Nanobody variants against a Bacteroidota host attachment protein

The target was a host attachment protein from Bacteroidota: MKTTKKLGIWMDHSMAHLMEFTSKHFEIETIESKLNNQEKNTNSAKSENSNFSKEKKQLFDYYKKIGEAIKNYKRVILFGPTDAKIELFNFLSEDTRFLKIKFEIKDTDKMTENQQHSFVKEYFSRA

The starting nanobody, numbered sequentially along its chain: DVQLVESGGGLVQAGGSLRLSCAASGFSIYTYGTYWGRQAPGKGREWVSGISGTLGITAYASSVKGRFTISRDNAKNTLYLQMNNLKPEDTALYYCARLESIGGPPPYWGQGTQVTVSS

All structures and binding outcomes here were predicted by computer, and none was measured.

Design 1 was p.Ser52Arg + p.Thr54Leu + p.Ser101Asp. In the binder's CDR2 loop, Ser52 rested against target Ser93, and Thr54 made a backbone hydrogen bond to target Glu94. Ser101 in CDR3 grazed target Tyr63, Glu87 and Asn90. Relative to the starting baseline, the variant was predicted to bind far worse, and it was dropped. No reliable binding arrangement emerged. Arginine may have been too large for position 52, but its effect could not be separated from the others.

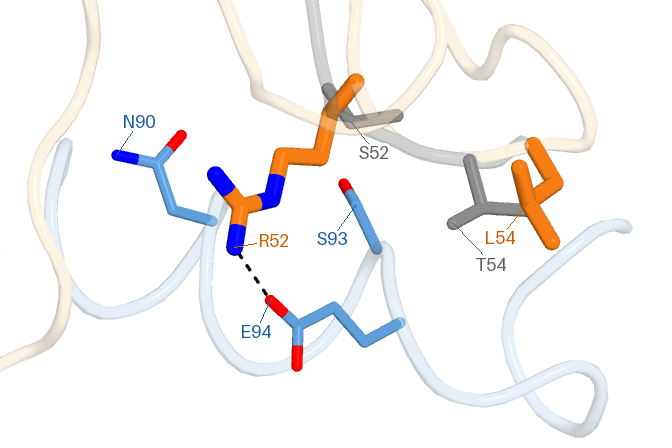
Binder p.Ser52Arg + p.Thr54Leu beside target Asn90, Ser93 and Glu94, with old side chains gray, new ones orange and target residues blue. Throughout, dashed lines are the polar contacts of just the one model drawn; the text counts only contacts that most of the models share.

Design 2 was p.Ser52Ile + p.Gly53Pro + p.Leu55Phe, all in CDR2. Ser52 touched target Ser93, Gly53 hydrogen-bonded through its backbone to target Glu94, and Leu55 lay against target Glu94, Asp95 and Leu99. Following these replacements, predicted binding was greatly reduced, and the baseline stayed. The complex could not be modelled with confidence. Proline restricts the backbone and lacks an amide hydrogen, so it may have distorted a loop that was also taking on bulkier side chains.

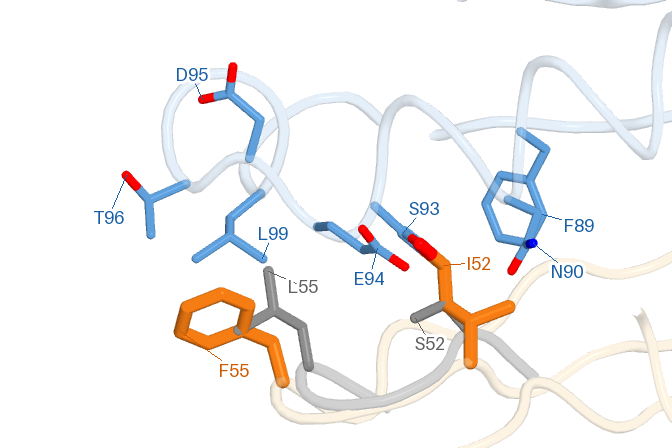
Binder p.Ser52Ile + p.Leu55Phe with target Phe89, Ser93, Glu94, Asp95 and Leu99.

Design 3 was p.Ile57Tyr + p.Ile102Val + p.Pro105Gly. Ile57 in CDR2 sat against target Phe89, Ser93 and Leu99. In CDR3, Ile102 met Lys56, Leu59 and Phe60 on a target helix, while Pro105 had no lasting contact. The combination was predicted to be roughly neutral for binding and was not kept. Tyr57 retained the old partners and hydrogen-bonded to the backbone of target Ile101, and Val102 met target Leu59, Phe60 and Tyr63. Both sites seemed to tolerate changes that preserved their hydrophobic packing.

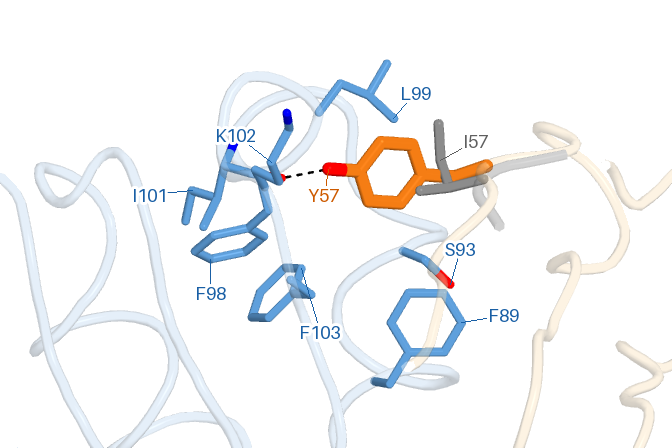
Binder p.Ile57Tyr with target Phe89, Ser93, Leu99 and Ile101.

Design 4 was p.Leu99Met + p.Ile102Asp + p.Gly104Lys, all in CDR3. Binder Leu99 contacted target Ile86 and Asn90, Ile102 met target Lys56, Leu59 and Phe60, and Gly104 had no regular partner. Compared with the baseline, this variant was expected to bind worse and was set aside. It gave no dependable structure to inspect. Placing a charged aspartate against leucine and phenylalanine was a plausible cost, since they could not replace the water it would lose.

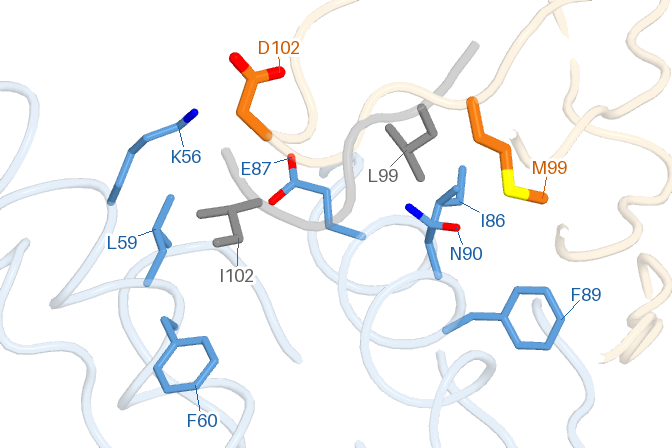
Binder p.Leu99Met + p.Ile102Asp with target Lys56, Leu59, Phe60, Ile86 and Asn90.

Design 5 was p.Gly33Tyr + p.Tyr35Leu + p.Ile57Tyr. In CDR1, Gly33 lightly touched target Asn90, and Tyr35 brushed target Ile86. Ile57 lay against target Phe89, Ser93 and Leu99. After these replacements, computed binding fell sharply, leaving the baseline unchanged. The binder's placement was uncertain. Because Tyr57 had been tolerated in design 3, the CDR1 changes were the likelier cause, perhaps through crowding where a ring replaced glycine.

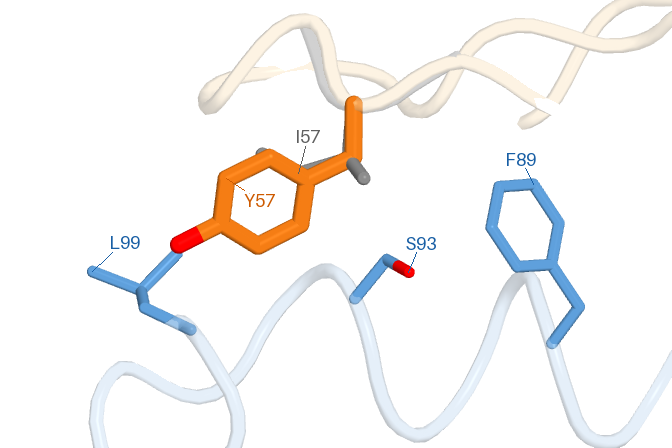
Binder p.Ile57Tyr, laid onto the earlier design's pose, with target Phe89, Ser93 and Leu99.

Design 6 was p.Tyr32Ser, at a CDR1 position with no persistent target contact. Applied to this binder, it was predicted to be beneficial for binding and became the baseline. Ser32 did not engage the target either. Elsewhere, binder Ser62 gained contact with target Tyr123 and binder Leu99 with target Phe89, while binder Glu100 came near the likewise negative target Asp83. Removing the ring may have let the nanobody settle differently, though no direct contact explained the gain.

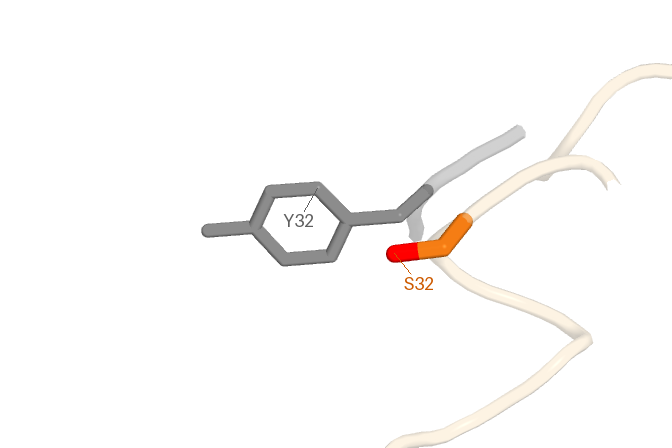
Binder p.Tyr32Ser, with no target residue near enough to draw.

Design 7 was p.Thr31Asp + p.Ile57Asn + p.Ser101Gly. Thr31 in CDR1 had no stable partner, Ile57 touched target Phe89, Ser93 and Leu99, and Ser101 skimmed target Glu87 and Asn90. Relative to the baseline, the variant was predicted to bind better, and all three replacements were carried forward. Asn57 kept isoleucine's neighbours and added a hydrogen bond to target Ser93, a likely contributor. Neither Asp31 nor Gly101 held a target contact. Binder Leu55 lost its packing against target Asp95 and Thr96, as did binder Leu99 against target Phe89.

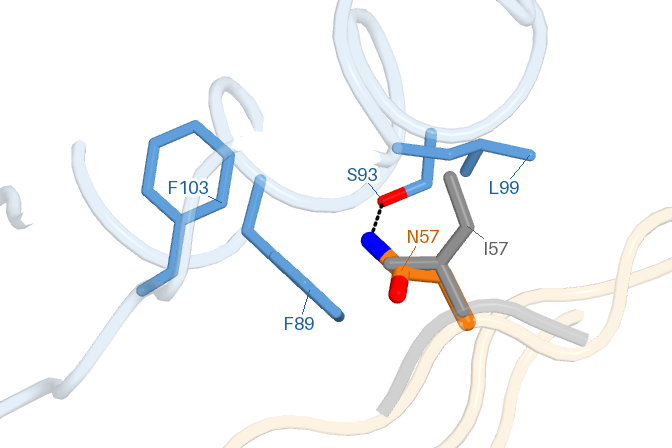
Binder p.Ile57Asn with target Phe89, Ser93, Leu99 and Phe103.

Design 8 was p.Leu55Glu, replacing a leucine that leaned on target Glu94. Following the replacement, modelled binding was reduced, so leucine stayed. Glu55 made only glancing contact with target Ser93, Glu94 and Leu99. A negative side chain probably suited this spot poorly, giving up packing beside the target's acidic Glu94 and Asp95.

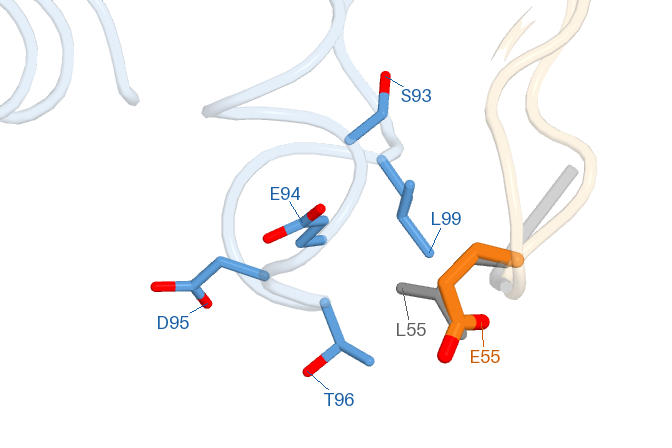
Binder p.Leu55Glu with target Ser93, Glu94, Asp95, Thr96 and Leu99.

Design 9 was p.Asn57Leu + p.Glu100Lys + p.Ile102Ser. Asn57 sat among target Phe89, Ser93 and Leu99, hydrogen-bonded to the serine. Glu100 had no consistent contact, and Ile102 now nestled against target Leu59, Phe60, Tyr63 and Phe91. The set was predicted to be highly detrimental to binding and was discarded. No trustworthy complex resulted. Leucine could not supply asparagine's hydrogen bond, and serine would cover little of the hydrophobic patch, so both may have contributed.

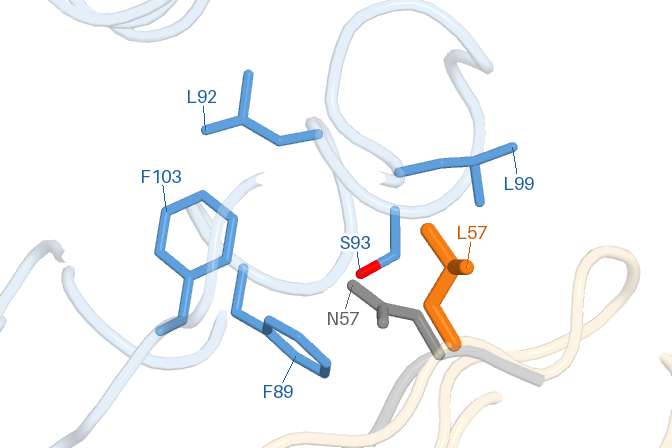
Binder p.Asn57Leu with target Phe89, Leu92, Ser93, Leu99 and Phe103.

Design 10 was p.Asn57Ile, restoring the starting residue where asparagine touched target Phe89 and Leu99 and hydrogen-bonded to target Ser93. Against the baseline, it was expected to bind worse, and Asn57 was retained. Ile57 reached the same residues without the hydrogen bond, and binder Leu55 regained target Asp95. This isolated change suggested that the polar link to Ser93 was worth more here than extra hydrophobic surface.

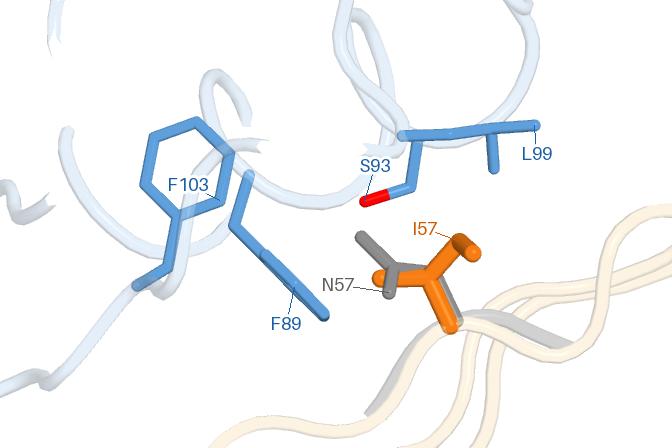
Binder p.Asn57Ile with target Phe89, Ser93, Leu99 and Phe103.

Design 11 was p.Ser52Asn + p.Leu99Asp + p.Glu100Arg. Ser52 grazed target Phe89, Asn90 and Ser93, binder Leu99 rested on target Ile86 and Asn90, and Glu100 had no regular partner. With these replacements, predicted binding dropped steeply, and the baseline stood. Asn52 packed more closely and hydrogen-bonded to the backbone of target Phe89, Asp99 bonded to target Asn90, and Arg100 found no lasting contact. Binder Asn57 traded its bond to target Ser93 for one to the backbone of target Phe98. Binder positions 35 and 99 both lost their packing on target Ile86, which the new hydrogen bonds may have failed to offset.

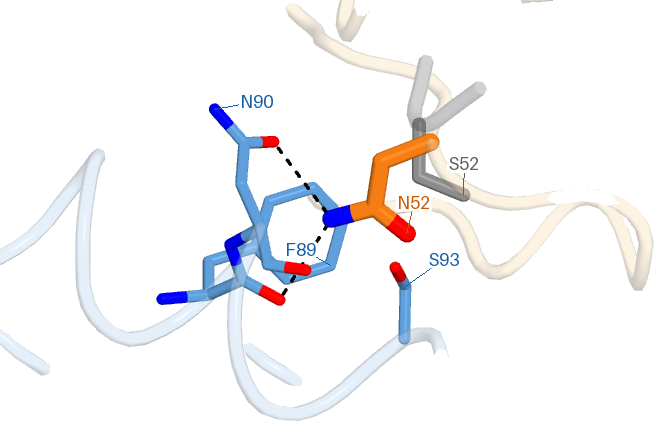
Binder p.Ser52Asn with target Phe89, Asn90 and Ser93.

Design 12 was p.Asn57Asp + p.Ile102Arg + p.Gly103Pro. Asn57 engaged target Phe89, Ser93 and Leu99, Ile102 covered target Leu59, Phe60, Tyr63 and Phe91, and Gly103 brushed target Phe52 and Lys56. In this binder, the combination was predicted to harm binding severely and was not adopted. Asp57 kept only its packing against target Ser93. Arg102 instead met target Phe52 and formed a salt bridge with target Glu55, while Pro103 touched target His13. Leaving the hydrophobic patch probably cost more than these contacts returned, and binder Tyr35 also lost target Ile86.

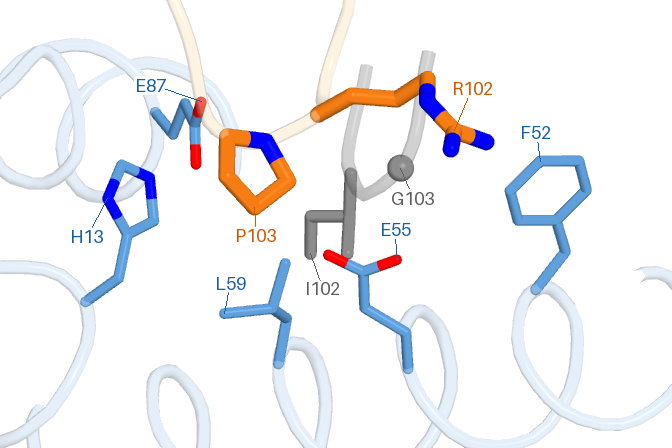
Binder p.Ile102Arg + p.Gly103Pro, with the old binder laid onto the new pose, beside target His13, Phe52, Glu55, Leu59 and Glu87.

Design 13 was p.Ser52Gly, removing a side chain in light contact with target Phe89, Asn90 and Ser93. Relative to the baseline, it was predicted to bind worse, so serine remained. Gly52 still skimmed target Phe89 and Ser93, and binder Leu55 gained target Ser93, Asp95 and Thr96. The contacts did not readily explain the loss, although glycine may have made CDR2 too flexible.

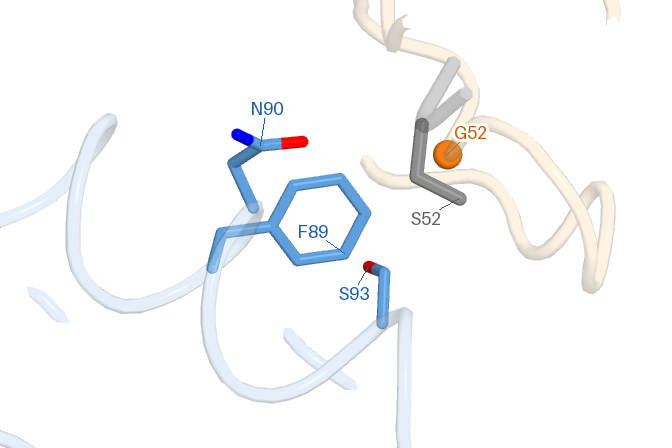
Binder p.Ser52Gly with target Phe89, Asn90 and Ser93.

Design 14 was p.Ala59Tyr, at a CDR2 alanine tucked against target Phe89 and Phe103. Following this replacement, computed binding was greatly reduced, and alanine was kept. No convincing bound structure was obtained. The space beside those rings probably fitted a methyl group but had no room for tyrosine.

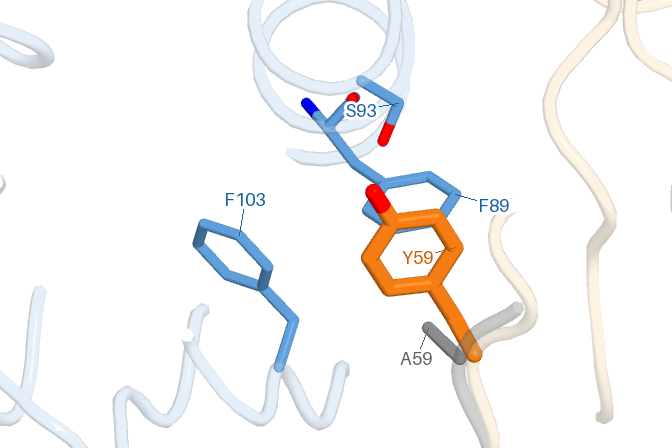
Binder p.Ala59Tyr, laid onto the earlier design's pose, with target Phe89, Ser93 and Phe103.

Design 15 was p.Thr54Arg + p.Asn57Ile + p.Glu100Pro. Neither Thr54 nor Glu100 had a persistent contact in the baseline, while Asn57 touched target Phe89 and Leu99 and hydrogen-bonded to target Ser93. Together, the replacements were predicted to benefit binding and were kept. Pro100 lay against target Ile86 and Glu87, with a backbone hydrogen bond to target Asn90. Arg54 had no steady partner, and Ile57 lacked the bond to Ser93. Binder Trp47 gained target Phe89 and binder Leu55 gained target Asp95 and Thr96, while binder Leu99 lost target Ile86. Since p.Asn57Ile alone had been unfavorable, proline's new contacts offered the likeliest explanation, but no variant separated Pro100 from Arg54.

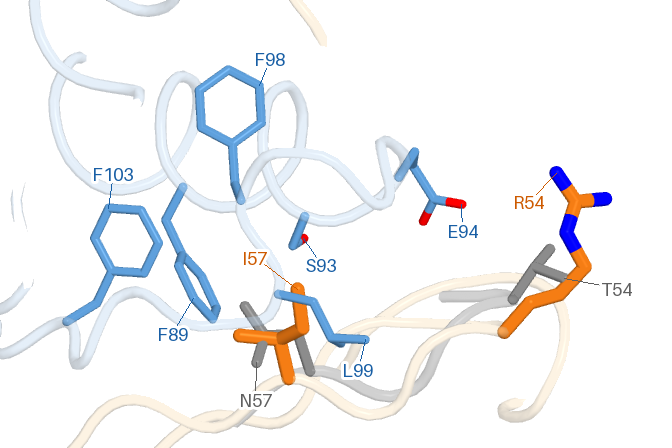
Binder p.Thr54Arg + p.Asn57Ile with target Phe89, Ser93, Glu94, Phe98, Leu99 and Phe103.

The best overall was design 15, which had a confidently modelled interface and was predicted to bind far better than the start. It carried p.Thr31Asp + p.Tyr32Ser + p.Thr54Arg + p.Glu100Pro + p.Ser101Gly.

Its sequence: DVQLVESGGGLVQAGGSLRLSCAASGFSIYDSGTYWGRQAPGKGREWVSGISGRLGITAYASSVKGRFTISRDNAKNTLYLQMNNLKPEDTALYYCARLPGIGGPPPYWGQGTQVTVSS

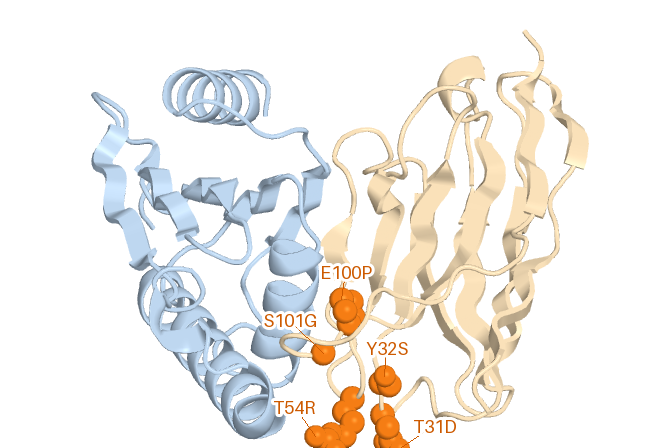
The whole final complex, with the target pale blue, the binder pale orange and side chains that differ from the start as orange spheres.

The predictions favored a binder that covered two hydrophobic areas of the target. One, formed by Leu59, Phe60, Tyr63 and Phe91, suited isoleucine at binder position 102, with valine apparently tolerated. The other, around target Ile86, Phe89, Phe103 and Ile105, was met by binder Tyr35, Trp47, Leu99, Pro100 and the small Ala59. Polar links supported this packing: binder Lys65 formed a salt bridge with target Glu104, and binder Trp47, Tyr60, Pro100 and Gly103 made backbone hydrogen bonds to target Asp107, Ile105, Asn90 and Glu87, respectively.

Single replacements in the binder favored serine over tyrosine at 32, serine over glycine at 52, and leucine over glutamate at 55. They also favored a hydrogen-bonding asparagine over isoleucine at 57, though Asn57 was never tried alongside Pro100. The predictions argued most directly against bulk at 59 and negative charge at 55. Less certainly, because the changes came in groups, they disfavored larger residues at 52 and polar or charged ones at 99 and 102, even where these formed new hydrogen bonds or a salt bridge.